The target is an SHSP domain-containing protein from Actinomycetota.

Target sequence: MMADGFNPQEMIDRFRERAEAVKKRNLPAVGGEERRLFIEQAERDFMDFSIISDASATLENGILTLSIDLRPPDSQSGEQG

Starting nanobody binder, numbered sequentially along its chain: QVQLQESGGGLVQAGGSLRLSCAASGTNLRYFTSGWYRQAPGKEREFVATIKPDGSTNYADSVKGRFTISRDNAKNTVYLQMNSLKPEDTAVYYCAVESIFNRGNSLEYVYWGQGTQVTVSS

The predicted pose of the binder on its target:
């Protein structure tokens, strides 16, 4: 069908794997400021990787486009509350 | 840094309703479990409701059918609609956002708001 030198969906799937891997990072043994900053950075990474993992992708004429819809899901309102 | 601002508490008669709001900054509630806890005088802080990133919800047995948790991702705000209020619901209500490192140790890795008082008179 198509030769897979680069597959956008595989890249997006790797970001989902990265997001889950963040949860498995070892917290610094020393509490306080260093641990707090570690957690803040990890949670930024988790959020960024999660956002990218929700993307839909097109690759056309060498241009990769990622589209991420962050609007509230109207069809989910009944289950959320 | 994560900041949580509760509002909507107050005094209400039994059978009445209140809606609590919690506006978050420094985080994105789309991707983190958030919820509500409460603490009555002389009691331990107890679970009320959570909402997960996928929208699934969980409630304490004592509030099922009366309270509804919801989230507005555009406003980065989580809500607790409280109906059919009872004097037993009187407590300080706290907004909570769970760290991704919260491994079931309950409250160790949780960001908390300052709390809002709810008082239900008979």
């Amino acid at each position: 069908m198509m030769a897979d030198g680069f597959n956008p969906q595989e890249m997006i799937d790797r970001f989902r794997e990265r997001a889950e891997a963040v949860k498995k990072r070892n917290l610094p043994a020393v509490g306080g400021e260093e641990r707090r900053l570690f957690i803040e950075q990890a949670e930024r990474d988790f959020m960024d990787f999660s956002i990218i993992s929700d993307a839909s992708a097109t690759l056309e004429n060498g241009i990769l486009t990622l589209s991420i819809d962050l609007r509230p899901p109207d069809s989910q309102s009944g289950e959320q509350g | 840094q994560v900041q949580l601002q509760e509002s909507g508490g107050g005094l209400v008669q039994a059978g009445g309703s209140l809606r609590l709001s919690c506006a978050a900054s420094g985080t994105n509630l789309r991707y983190f479990t958030s919820g509500w806890y409460r603490q009555a005088p002389g009691k331990e802080r107890e679970f009320v409701a959570t909402i997960k990133p996928d929208g699934s919800t969980n409630y304490a047995d004592s509030v099922k059918g009366r309270f509804t948790i919801s989230r507005d991702n555009a406003k980065n705000t989580v809500y607790l609609q409280m109906n059919s209020l009872k004097p037993e619901d009187t407590a300080v209500y706290y907004c909570a956002v769970e760290s991704i490192f919260n491994r079931g140790n309950s409250l160790e890795y949780v960001y908390w708001g300052q709390g809002t008082q709810v008082t239900v008179s008979s």

Every structure and effect on binding here is a computed prediction, plausible but unmeasured.

Could the binder substitutions Ser99→Thr and Phe101→Tyr cost it some grip on the target?

Prediction: Yes, the grip loosens. In the starting design, our baseline, CDR3 residue Ser99 hydrogen-bonds to target Glu43, while Phe101 nestles among target Arg25, Leu27, Phe38, Ile39 and Ala42. The variant cannot be placed reliably, and neither substitution can be singled out.

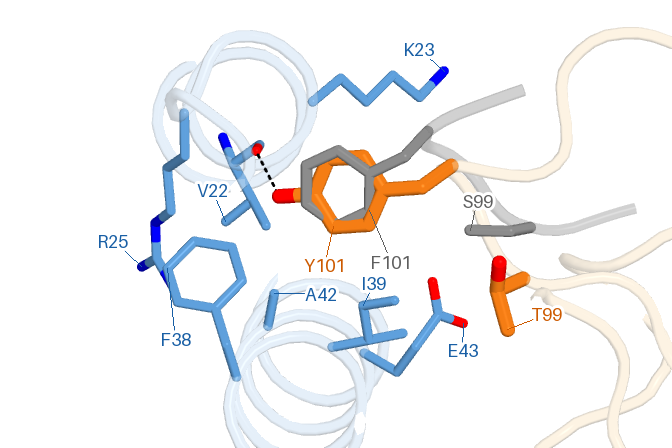
Ser99→Thr and Phe101→Tyr, with old side chains gray, new ones orange, and target residues, including Ile39 and Glu43, blue. Here and below, any dashes link polar atoms that lie close in one sampled model; a bond that most other predictions lack is treated as absent in the text.

Would Tyr31→Leu with Phe32→Trp be expected to raise or lower binding?

Prediction: Lower it sharply, most likely. These CDR1 rings cover a target helix along Glu43, Phe46, Met47, Ser50 and Ile51, and Tyr31 hydrogen-bonds to target Asp54. Removing one ring while enlarging the other may spoil that fit, though no dependable complex emerges.

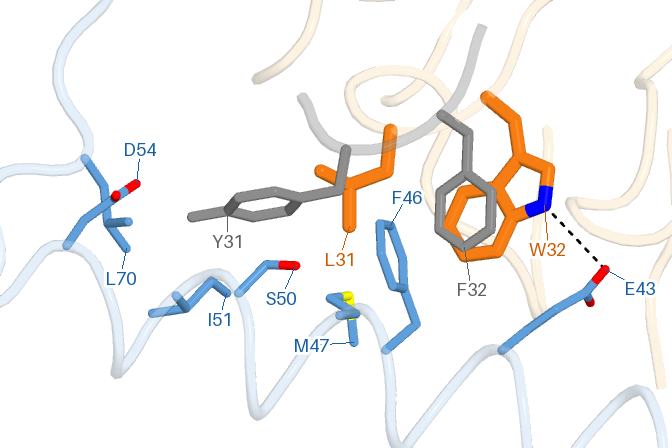
Tyr31→Leu and Phe32→Trp beside target Phe46, Met47 and Asp54.

How should the Ser99→Asp variant rank against the baseline?

Prediction: Below it. A hydroxyl that bonds to target Glu43 becomes a carboxylate. Repulsion between negative charges is a reasonable inference, although the variant's position on the target is uncertain.

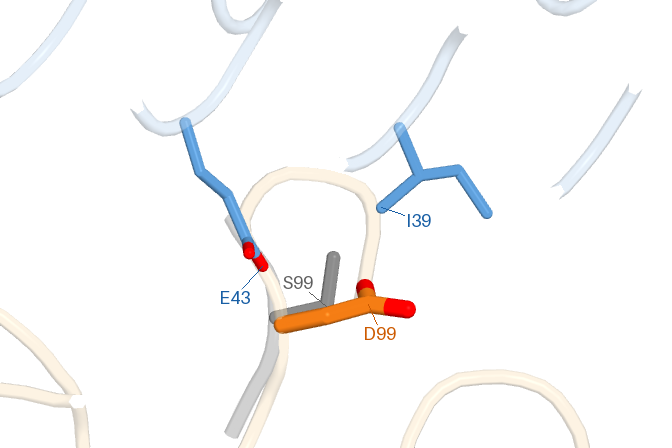
Ser99→Asp with target Ile39 and Glu43.

Do Tyr31→Phe and Asp54→Glu in the binder damage binding?

Prediction: They don't; binding is about stable, and the baseline stays. Phe31 gives up the hydrogen bond to target Asp54 but still lies against target Met47, Ser50 and Ile51. The binder's own residue 54, in CDR2, has no lasting contact either way. The ring may matter more than its hydroxyl, though new packing elsewhere, on target Glu43, Leu70 and Pro72, could compensate.

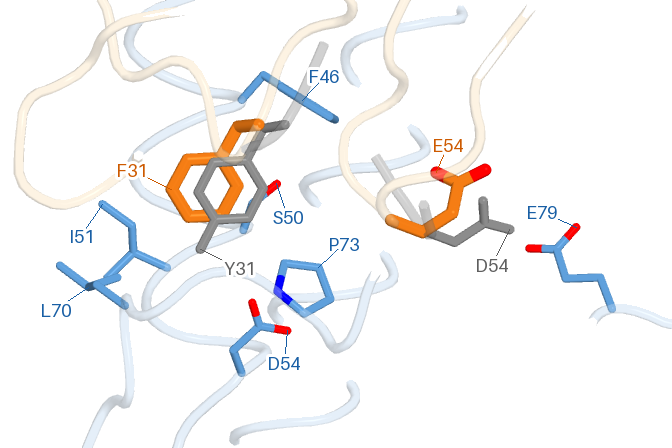
Binder Tyr31→Phe and Asp54→Glu with target Ser50, Ile51 and Asp54.

Should the variant carrying Phe32→Leu and Ser99→Ala bind worse than the baseline?

Prediction: Yes, far worse. Both original residues meet target Glu43, and Phe32 also leans on target Phe46. Leucine lacks the flat ring and alanine the hydroxyl, so either loss could matter. The new contacts cannot be modelled with confidence.

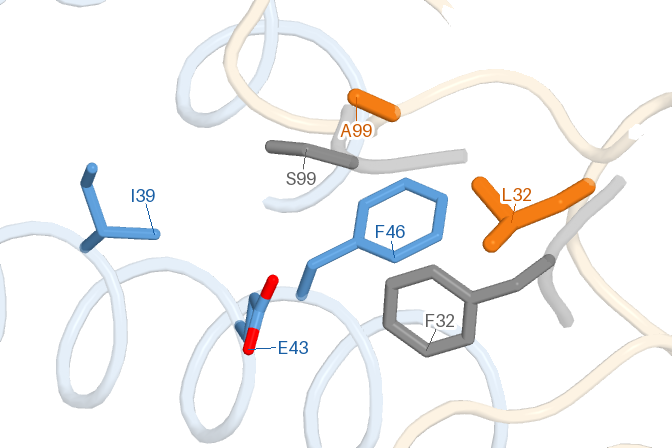
Phe32→Leu and Ser99→Ala near target Glu43 and Phe46.

Do Tyr31→Leu and Ile100→Phe leave affinity intact?

Prediction: No, affinity drops. Leu31 stays on the target helix but loses target Ile51 and the bond to target Asp54. Phe100 retains isoleucine's neighbours, target Val22, Lys23, Glu43 and Phe46, and adds Ala42, but its backbone no longer bonds to Glu43. The extra packing apparently cannot cover these losses.

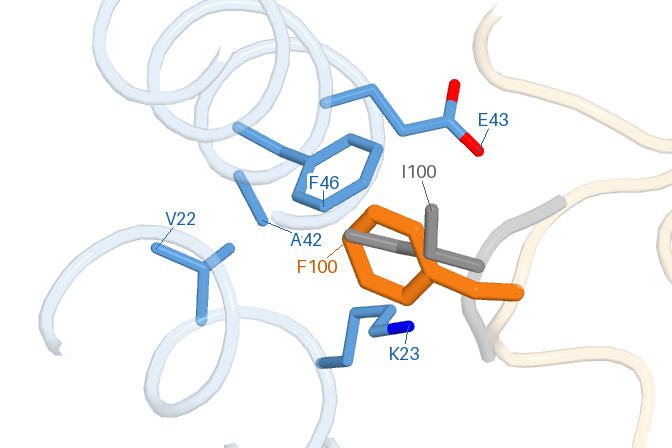
Ile100→Phe among target Val22, Lys23, Glu43 and Phe46.

Could Thr27→Gln and Ile51→Arg cost the binder some of its grip?

Prediction: No, the grip tightens, and this variant becomes the baseline. Neither old residue engages the target consistently. Now Gln27 in CDR1 hydrogen-bonds to target Glu43, and Arg51 in CDR2 forms a salt bridge with target Glu79. Binder Arg30 also gains a bond to the backbone of target Asp69. Longer polar side chains seem to reach acidic partners, though their contributions cannot be separated here.

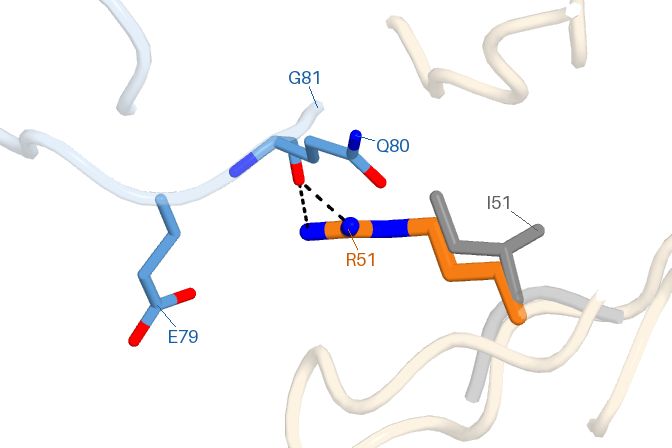
Binder Ile51→Arg with target Glu79, Gln80 and Gly81.

Would Phe101→Tyr alone be expected to raise or lower binding?

Prediction: Neither, most likely, so the baseline keeps phenylalanine. Tyrosine preserves the ring's contacts with target Lys23, Leu27, Ile39 and Ala42 and adds a hydrogen bond to the backbone of target Val22. That bond may only repay the cost of taking a hydroxyl out of water.

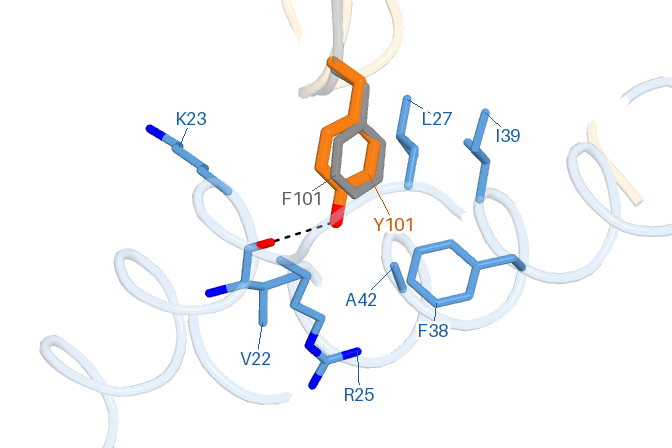
Phe101→Tyr among target Val22, Leu27, Ile39 and Ala42.

Where should the variant with Arg51→Tyr and Ile100→Tyr rank?

Prediction: Far below the baseline. Binder position 51 loses the charge that pairs with target Glu79, and position 100 acquires a bulky ring where isoleucine fits against target Lys23, Glu43 and Phe46. Crowding is conceivable, but there is no trustworthy arrangement to inspect.

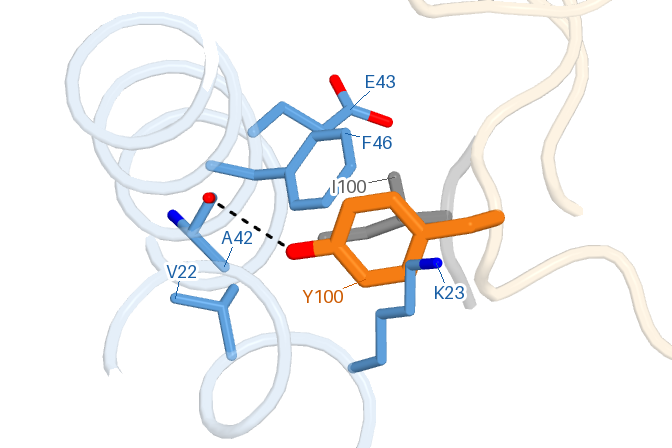
Ile100→Tyr with target Lys23, Glu43 and Phe46.

Does combining Arg51→Lys with Ser99→Ala damage binding?

Prediction: It does; binding suffers badly. Lysine keeps the positive charge suited to target Glu79, whereas alanine's side chain cannot bond to target Glu43. Like the earlier variants lacking Ser99, this one finds no convincing placement, which casts suspicion on alanine without clearing lysine.

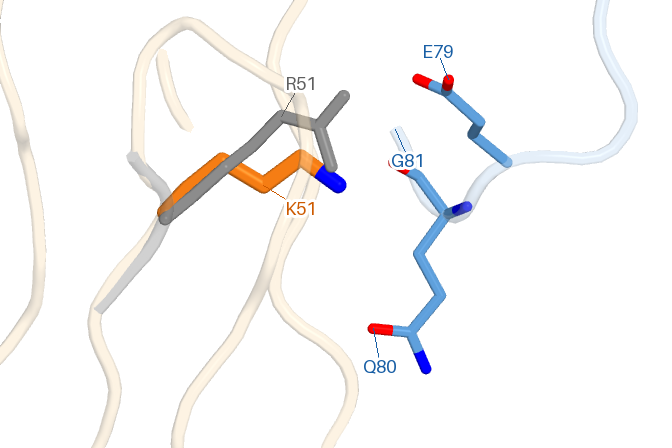
Arg51→Lys, laid onto the earlier design's pose, near target Glu79 and Gln80.

Should the Asn28→Leu variant bind worse than the baseline?

Prediction: No, it should bind better, and it becomes the baseline. In CDR1, Asn28 rests on target Met47 alone, while leucine also reaches target Ile51 and Leu70. These side chains form a greasy patch, which a nonpolar residue presumably buries more favorably than an amide can.

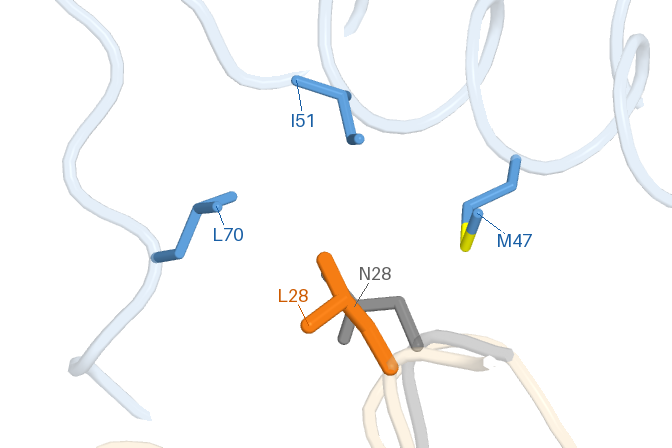
Asn28→Leu against target Met47, Ile51 and Leu70.

Do Tyr31→Met and Asp54→His leave the binder's affinity intact?

Prediction: No, affinity falls steeply. Met31 lies along target Met47, Ser50 and Ile51 but offers neither a rigid ring nor the bond to target Asp54. Binder His54 merely grazes target Glu79 and Gln80, and binder Arg103 loses its bond to the backbone of target Lys23. Either substitution could contribute.

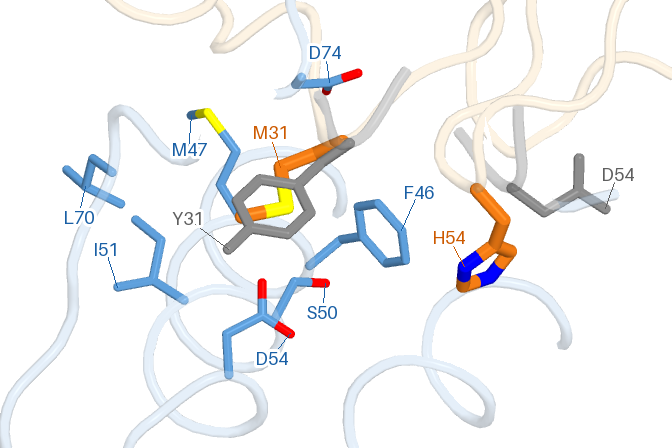
Binder Tyr31→Met and Asp54→His with target Met47, Ser50, Ile51 and Asp54.

Could Phe101→Ile cost the binder some grip?

Prediction: Yes, the grip loosens greatly. Isoleucine still meets target Leu27 and Ala42 but misses Ile39. Binder Phe32 and Tyr111 also lose interactions with target Glu43, although binder Arg103 gains a bond to the backbone of target Arg25. Being hydrophobic seems insufficient here without the ring's reach.

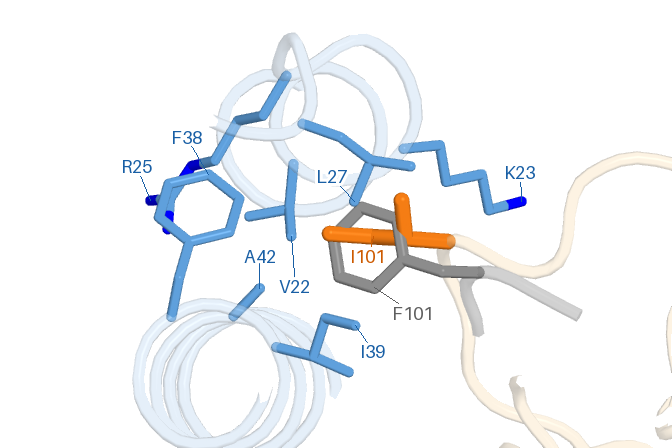
Phe101→Ile among target Leu27, Ile39 and Ala42.

Would Phe101→Tyr with Tyr111→Asn be expected to raise or lower binding?

Prediction: Raise it, most likely, and both enter the baseline. Tyr101 keeps the ring's packing, adds target Lys23 and bonds to the backbone of target Val22. Asn111, in CDR3, gives up tyrosine's bond to target Glu43 and finds no regular partner. Since Phe101→Tyr alone is neutral on an earlier baseline, the gain may depend on Asn111 or the changed context; the contacts do not settle it.

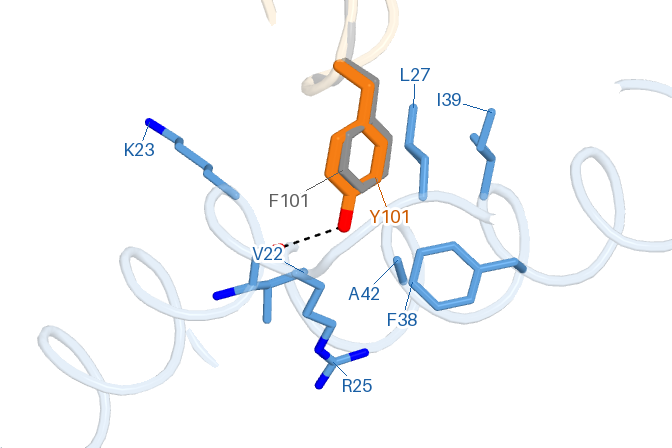
Phe101→Tyr with target Val22, Lys23, Leu27 and Ile39.

How should a binder with Tyr31→Gly and Asp54→Glu rank against the baseline?

Prediction: Far below it. Gly31 only brushes target Phe46, and binder residue 54 loses its faint contact with target Glu79. The binder shifts, breaking Gln27's bond to target Glu43 and the hold of Leu28 and Arg30 on target Leu70. With Asp54→Glu tolerated in an earlier variant, the likelier cause is losing the ring that braces CDR1 against the helix.

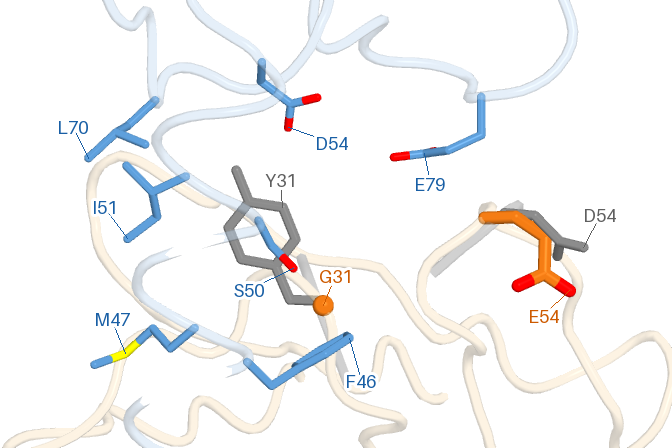
Binder Tyr31→Gly and Asp54→Glu with target Phe46, Asp54, Leu70 and Glu79.

Does restoring the binder's starting residue, Arg51→Ile, damage binding?

Prediction: It does; binding suffers. In this baseline Arg51 no longer holds a persistent salt bridge, and isoleucine just skims target Gln76, so direct contacts do not explain the loss. Longer-range attraction to the acidic target is one possibility.

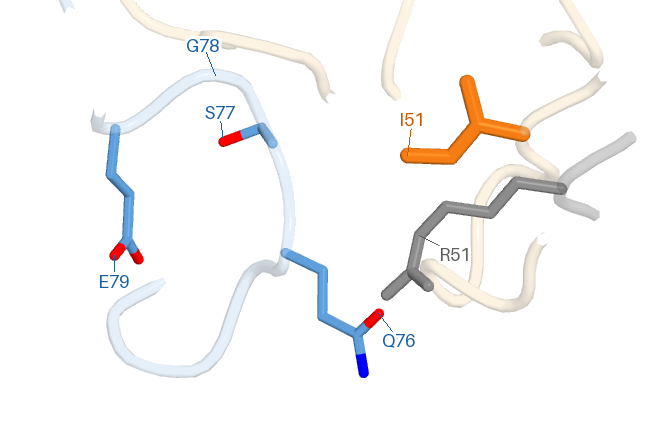
Arg51→Ile near target Gln76 and Glu79.

Should the variant with Tyr101→Asp and Arg103→Leu bind worse than the baseline?

Prediction: Yes, much worse. Asp101 retains only target Ile39, losing Lys23, Leu27, Ala42 and the bond to Val22. Binder residue 103 has no stable contact before or after. A short, charged side chain in a largely nonpolar pocket is the probable trouble, though it is not tested alone.

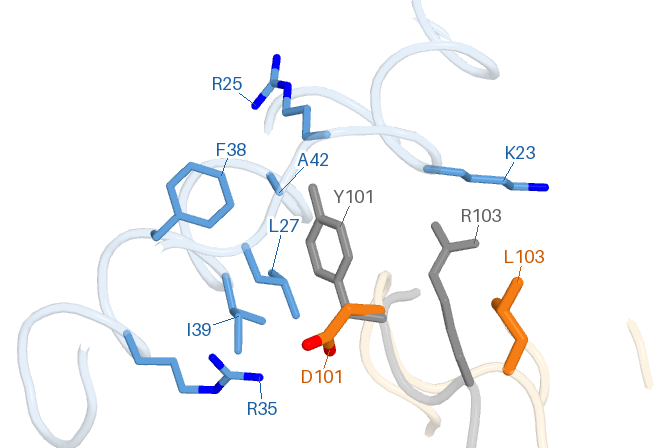
Tyr101→Asp and Arg103→Leu with target Lys23, Leu27, Ile39 and Ala42.

Do Arg51→Ile and Tyr109→Asn leave affinity intact?

Prediction: No, affinity drops. Tyr109, in CDR3, hydrogen-bonds to target Arg35 and rests against target Ile39, whereas asparagine scarcely reaches Arg35. Binder position 51 stays disengaged. Because Arg51→Ile already lowers predicted binding alone, the cost of losing Tyr109 remains unclear.

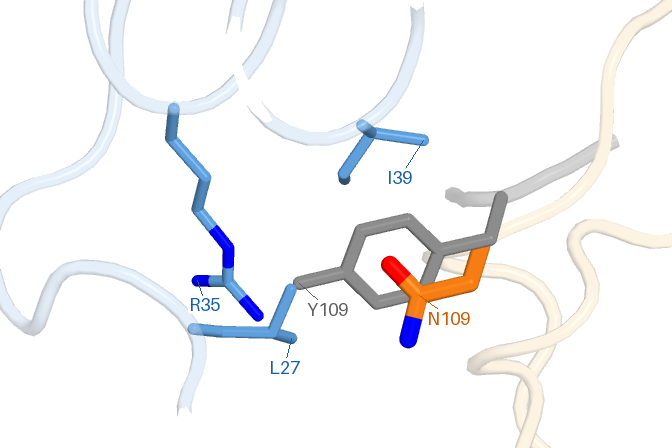
Tyr109→Asn beside target Leu27, Arg35 and Ile39.

The best design overall carries Thr27→Gln, Asn28→Leu, Ile51→Arg, Phe101→Tyr and Tyr111→Asn. It is predicted to bind far better than the start, with a confidently modelled interface.

Final sequence: QVQLQESGGGLVQAGGSLRLSCAASGQLLRYFTSGWYRQAPGKEREFVATRKPDGSTNYADSVKGRFTISRDNAKNTVYLQMNSLKPEDTAVYYCAVESIYNRGNSLEYVNWGQGTQVTVSS

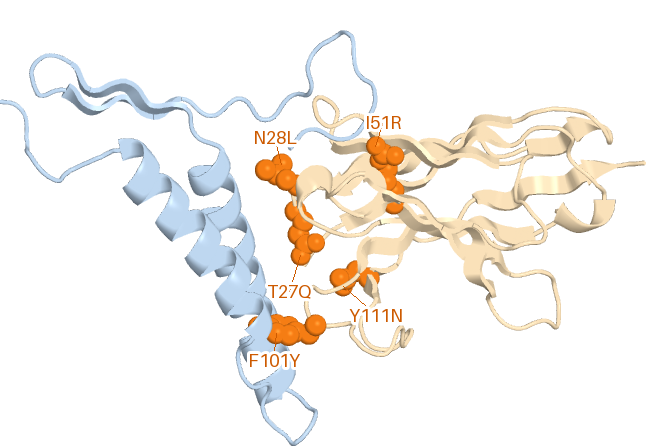
The final complex, with the target pale blue, the binder pale orange and side chains that differ from the start as orange spheres.

What, then, does this target want from a binder? In CDR1, the predictions favor leucine at 28 for the patch of target Met47, Ile51 and Leu70, and an aromatic ring at 31 along the helix. In CDR3, they favor phenylalanine or tyrosine at 101, spanning target Leu27, Ile39 and Ala42.

Between these patches, target Glu43 takes hydrogen bonds from binder Gln27, Ser99 and the backbone of Ile100, with Phe32 alongside. At the edges, the favored design keeps Arg30 against target Leu70 and Tyr109 against target Arg35. Arginine is preferred to isoleucine at binder position 51, even without a lasting partner.

The predictions argue most directly against aspartate at 99 and isoleucine at 101. On the less certain evidence of paired substitutions, they also discourage other replacements for Ser99, nonaromatic residues at 31, leucine or tryptophan at 32, rings at 100 and a negative charge at 101.